Designing a minibinder against a DUF5655 domain

The binder covers a surface made mostly of strands and loops on a DUF5655 domain-containing protein from Alphaproteobacteria. This surface includes an arginine-rich stretch, a largely nonpolar loop and several tyrosines. All structures and binding changes here are predicted by computer, and none was measured in the lab.

Target sequence: MWHSCGVYTIDDLVRKCGANVREAFAALSEAVMAAAADAVVVPQKTRAVFQIRTRFISVYPRKDHLLVGFILPERASNPRFVKIEGPITNVFIHYVRIAKASDVDRDAKAWIKASLPYGRQARLRPNG

Starting binder, a helical chain of 74 residues: MEELIKELDEILKEPDRGEEMKEKLEAVINKIVAAIESEKEREELMRKFSKKSEDAEDMFVAGVYDITRIFVAQ

The two are predicted to dock like this:
Amino acid sequence: MWHSCGVYTIDDLVRKCGANVREAFAALSEAVMAAAADAVVVPQKTRAVFQIRTRFISVYPRKDHLLVGFILPERASNPRFVKIEGPITNVFIHYVRIAKASDVDRDAKAWIKASLPYGRQARLRPNG
Amino acid sequence: MEELIKELDEILKEPDRGEEMKEKLEAVINKIVAAIESEKEREELMRKFSKKSEDAEDMFVAGVYDITRIFVAQ
Repeated sequence: MWHSCGVYTIDDLVRKCGANVREAFAALSEAVMAAAADAVVVPQKTRAVFQIRTRFISVYPRKDHLLVGFILPERASNPRFVKIEGPITNVFIHYVRIAKASDVDRDAKAWIKASLPYGRQARLRPNG
Repeated sequence: MEELIKELDEILKEPDRGEEMKEKLEAVINKIVAAIESEKEREELMRKFSKKSEDAEDMFVAGVYDITRIFVAQ
């Protein structure tokens, strides 16, 4: 099987990030794998993605934070959401800045869990 | 199929990302999914949209291709 992202590495993506941001990435990855043991992280040119069958979390590294997109079925309300993109019905990408490991908290873990169905893609809503 | 994918690409070039674009996106994505005729075609489309997402000019465009890939994979 061919993988188009074979030349990209996580190390390259976070090379210019501060130490706190790199620790935040490790904490985020640990939380995702704890929620779904079959999830993998895939480095791309400008971002990392977490996926199972499909991608359900995107991570855009910046110098002083990660900009993390969680796919949720509704627009949620939380002061940490810096942007919400809803290009189609029932699919809303919520972006959060995660700058340190402690930012991967109870709320972040809840967002990870809520996004898992988009990685599994079996059904986007119960009963069709 | 190539015409539907071109339609999706052209919609994403429009400057206004409001409700009208969202309606167009939903319509064309539904048409793409409905037009899939085989598992081989589904796998090819998943790879195509993965590449488009990776190459996208901004997070919104990348997100639309990621979502399209999710719907194609169903």

Each variant is made from the best design so far, called the reference, and compared with it. Substitutions are always in the binder.

What do E26Q, I29P and R42W do together? In helix 2, E26 touches target I88 and hydrogen-bonds to T89, while I29 grazes I88; in helix 3, R42 grazes target R53. The variant ranks worse. The binder shifts, Q26 loses the hydrogen bond, P29 meets target I88, and W42 reaches R123 and L124. Proline may distort the helix, but no single substitution can be blamed.

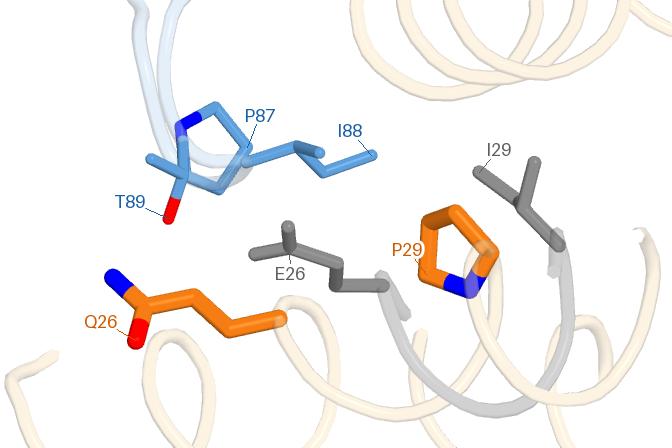
E26Q and I29P near target P87, I88 and T89, with old side chains gray, new ones orange and target residues blue. In every panel, a dashed line is a polar contact in that particular model; a bond that most other predictions lack is treated as absent in the text.

How does E54R fare in helix 3, where the glutamate rests against target Q44? Predicted binding is far weaker. The arginine still touches Q44, so contacts do not explain the drop. A positive charge is probably unwelcome near the target's arginines.

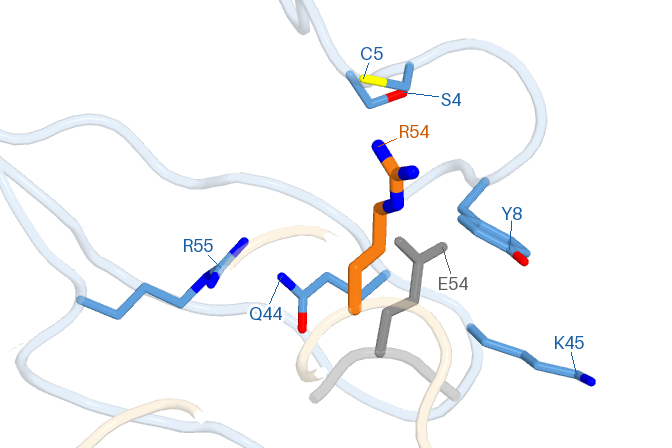
E54R with target Y8, Q44, K45 and R55.

What happens with M59Q in helix 4, where methionine lies against target Y60, L67 and Y95? This variant ranks worse. Glutamine keeps both tyrosines and hydrogen-bonds to target R62, but loses L67. The patch seems to prefer a nonpolar side chain.

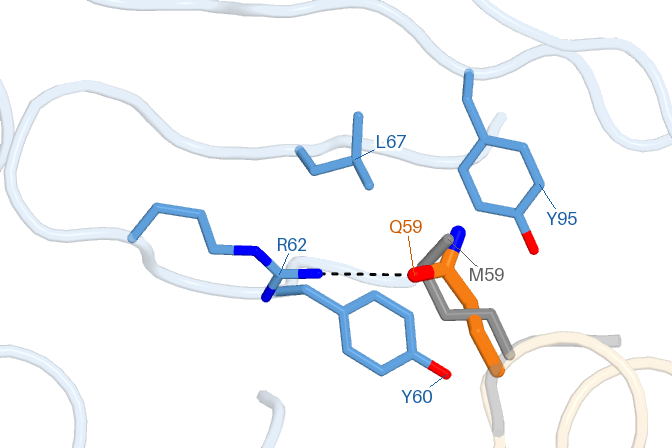
M59Q with target Y60, R62, L67 and Y95.

Does R42K matter, given that the arginine only brushes target R53? The ranking is essentially unchanged. Lysine leaves a positive charge near R53, which may be why the exchange makes little difference.

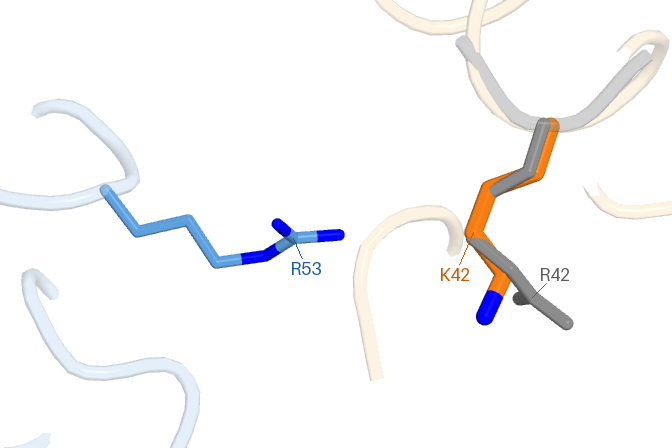
R42K beside target R53.

What about I70L in helix 4, where isoleucine contacts target T54 and Y118? Predicted binding is weaker. Leucine keeps both contacts and adds target L124, so the contacts give no explanation. Isoleucine's branching may simply fit better.

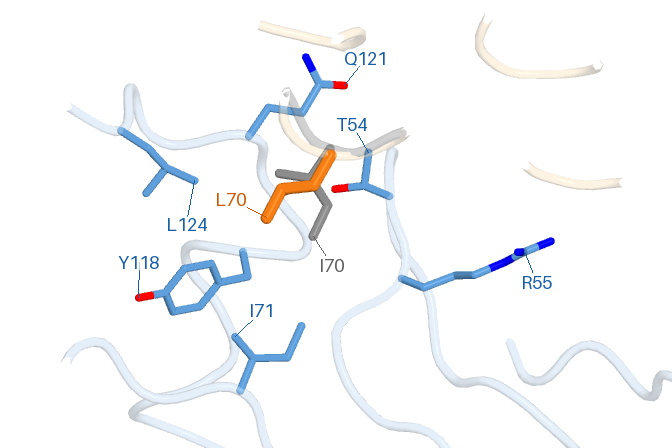
I70L with target T54, Y118 and L124.

How do S50Q, F60Y and R69A combine? S50, in helix 3, hydrogen-bonds to target R55. In helix 4, F60 lies on target E85 and P87, and R69 sits near R55, a like charge. The variant ranks better and becomes the reference. Q50 lies against R55 and bonds to it through the binder's backbone, Y60 touches E85, and A69 grazes T54; binder D66 loses its salt bridge to R55. Relief of charge repulsion is plausible, though the three effects cannot be separated.

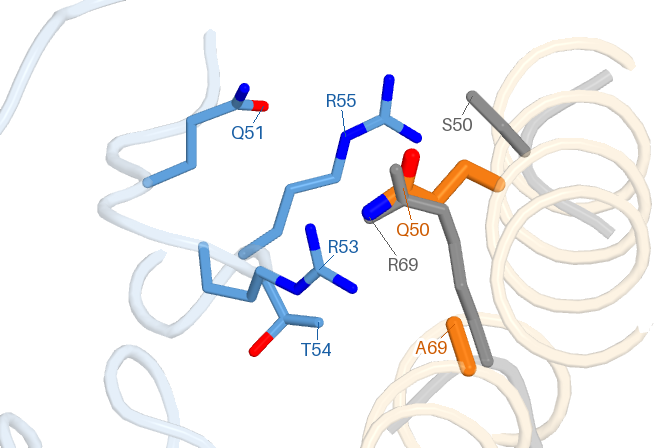
S50Q and R69A with target R53, T54 and R55.

What follows from E26D, which shortens the acid touching target I88 and bonding to T89? Predicted binding is stronger, and this is the new reference. Aspartate contacts both residues and adds a hydrogen bond to the backbone of T89, while binder K22 settles onto the same pair. The shorter side chain appears to place its carboxylate well for this loop.

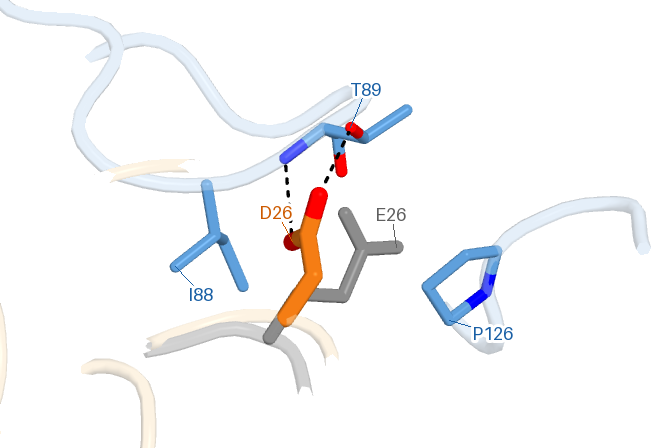
E26D with target I88, T89 and P126.

What comes of K22E, N30K and Q50R? In helix 2, K22 rests on target I88 and T89, and N30 has no lasting contact; Q50 hydrogen-bonds with target R53 and R55. The result ranks far worse. No reliable binding arrangement emerges, so new contacts cannot be read. Adding arginine beside target arginines is one possible cause.

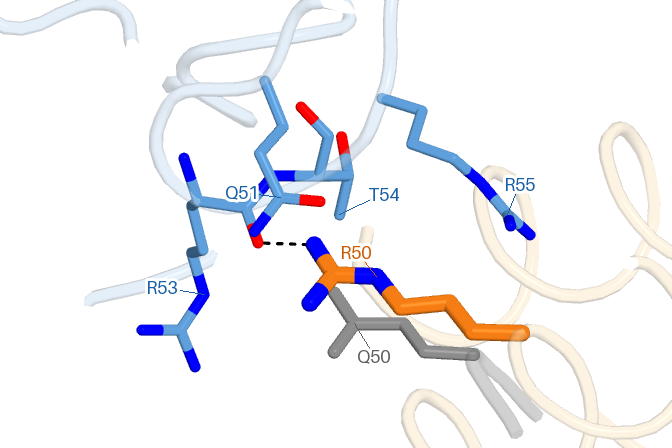
Q50R with target Q51, R53, T54 and R55.

How does D26M compare, replacing the aspartate that touches target I88 and bonds to T89? It ranks worse. Methionine contacts target T89 and P126 but cannot reproduce the carboxylate's hydrogen bonds, which probably outweigh the added nonpolar surface.

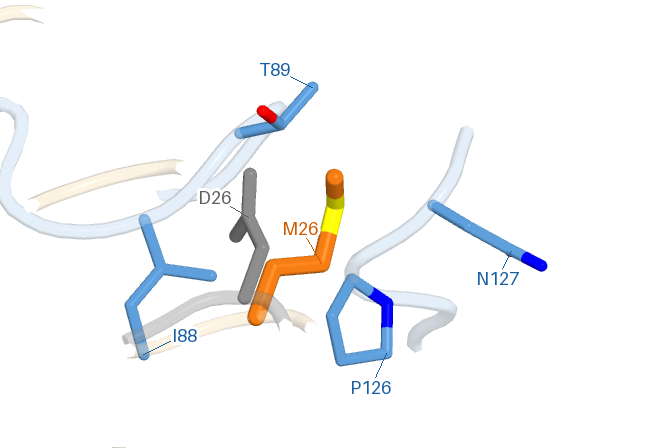
D26M with target I88, T89 and P126.

What if L25A, E43K and M59Q come together? L25, in helix 2, covers target P87 and I88; E43, in helix 3, forms a salt bridge with R53; M59 lies on the tyrosines and L67. Predicted binding is much weaker. A25 only skims I88, K43 has no stable partner, and Q59 again loses L67 despite bonding to target R62 and Y95. M59Q was unfavorable alone, and the lost packing and salt bridge may add to its cost.

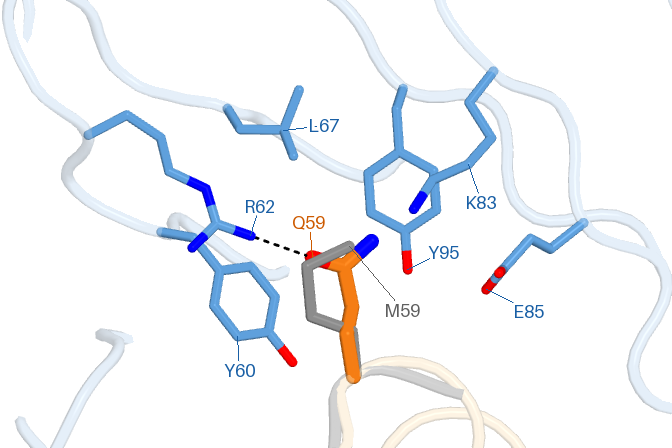
M59Q with target Y60, R62, L67 and Y95.

What does F71M do in helix 4, where the ring touches target I88 and V91? The variant ranks about level, and the reference stays. Methionine keeps only I88, suggesting that an aromatic ring is dispensable here.

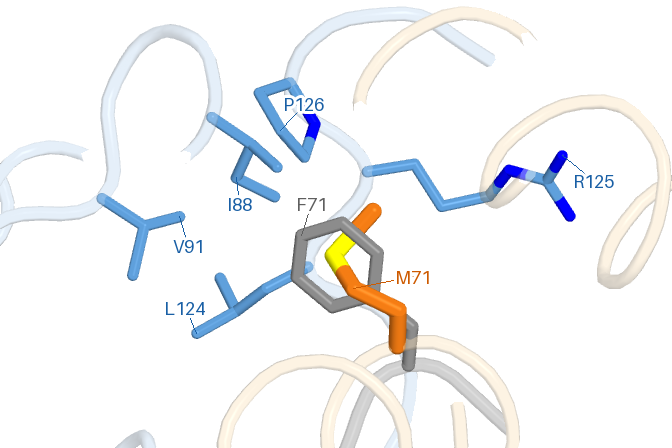
F71M with target I88, V91 and L124.

Where do D26S, D66H and Q74T lead? D26 bonds to target T89, D66 in helix 4 pairs with R47, and the terminal Q74 touches Q121 and R125. The ranking is far worse. S26 and T74 retain only glancing contacts, while H66 gives up the salt bridge and bonds to the backbone of target R55. Losing both acids' interactions is a likely reason, though neither loss is isolated.

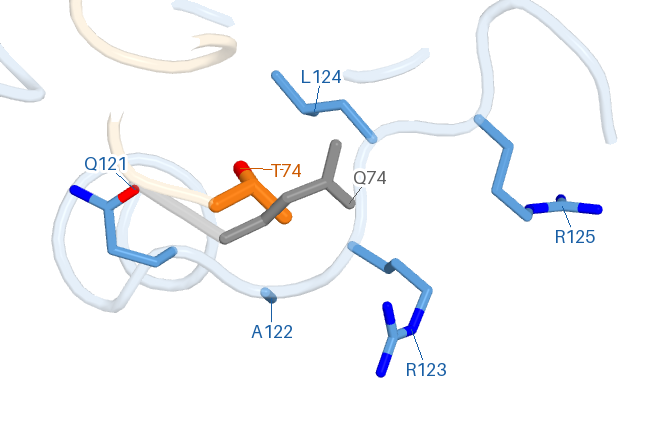
Q74T with target Q121, L124 and R125.

What is the effect of D26E, A56S and Y60F? D26 holds target I88 and T89, A56 sits in a loop without a regular partner, and binder Y60 touches target P87. Predicted binding is weaker. E26 loses the bond to the T89 backbone, S56 finds no partner, and F60 touches target E85 and P87. This agrees with the earlier preference for aspartate, though the other substitutions may contribute.

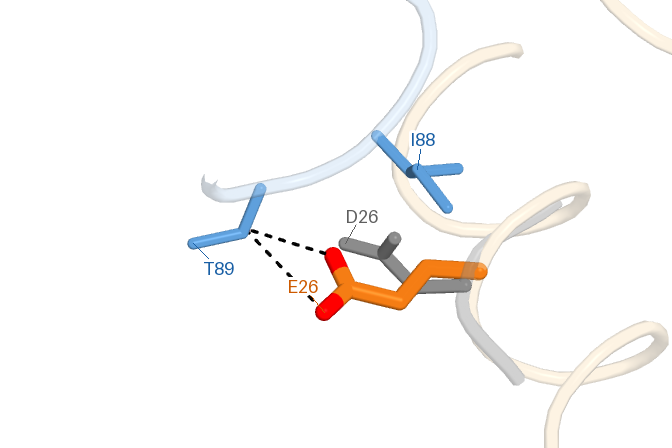
D26E with target I88 and T89.

How do E43A, E54R and I70E fare? E43 pairs with target R53, E54 touches Q44, and I70 contacts T54 and Y118. They rank far worse, with no dependable placement of the binder. E54R alone was already very costly; removing a salt bridge and putting charge into a packing site may compound that.

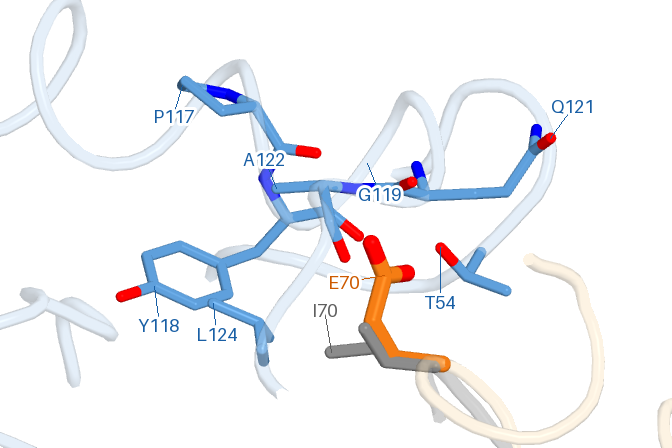
I70E, with the variant overlaid on the earlier design's pose, near target T54, Y118 and L124.

What about M46I, S53G and F71M? In helix 3, M46 lies on target R53 and T54, and S53 hydrogen-bonds to R47; F71 touches target I88 and V91. The variant ranks better and becomes the reference. I46 only grazes its partners, G53 bonds to R47 through its own backbone, and M71 keeps I88. These sparser contacts do not explain the gain. F71M was neutral alone, which hints at the helix 3 pair without separating them.

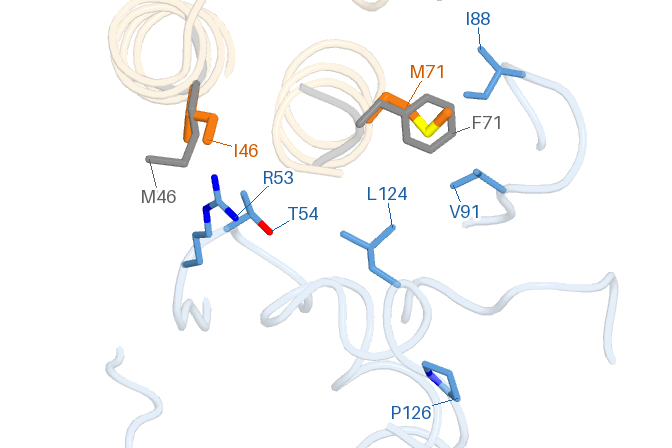
F71M and M46I with target R53, T54, I88 and V91.

What results from D26P, E43R and A62N? D26 bonds to target T89, E43 pairs with R53, and A62 in helix 4 brushes target R47 and Y60. Predicted binding is far weaker. P26 loses the hydrogen bonds and R43 the salt bridge, although N62 contacts R47 and bonds to target Y60. That new bond seemingly cannot offset the losses and possible helix distortion.

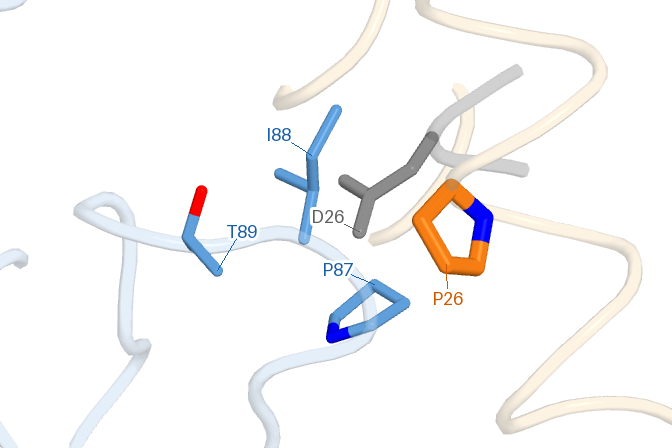
D26P with target P87, I88 and T89.

The best design carries E26D, M46I, S50Q, S53G, F60Y, R69A and F71M. It ranks far better than the start, and its interface is predicted with confidence.

Final sequence: MEELIKELDEILKEPDRGEEMKEKLDAVINKIVAAIESEKEREELIRKFQKKGEDAEDMYVAGVYDITAIMVAQ

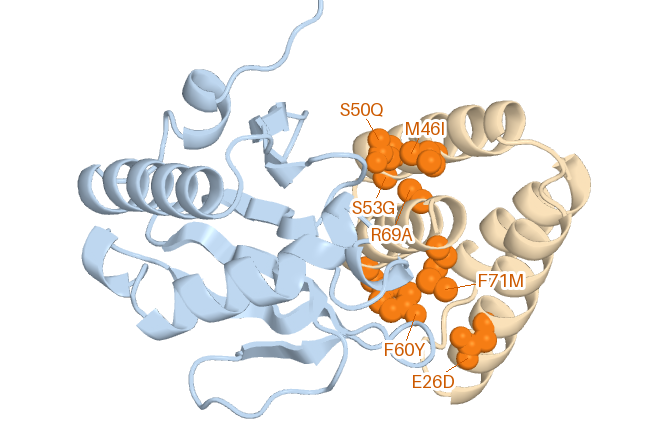
The final complex, with the target pale blue, the binder pale orange and side chains that differ from the start as orange spheres.

The predictions favor a binder that pairs acidic side chains with nonpolar packing. Aspartate at binder position 26 is preferred for bonding to target T89 and its backbone. Glutamate at 54 meets target Q44 and, in the final design, R55. Binder E43 and D66 pair with target R53 and R47, although both were changed only in combinations.

For packing, the predictions favor methionine at binder 59 against target Y60, L67 and Y95, and isoleucine at 70 against Y118. Binder L25, Y60, V64 and I67 cover the loop around target P87, but their individual importance is untested. Position 71 accepts phenylalanine or methionine. The predictions discourage added positive charge near the target's arginines, glutamine at 59 and loss of the short acid at 26, with more tentative evidence against proline in helix 2.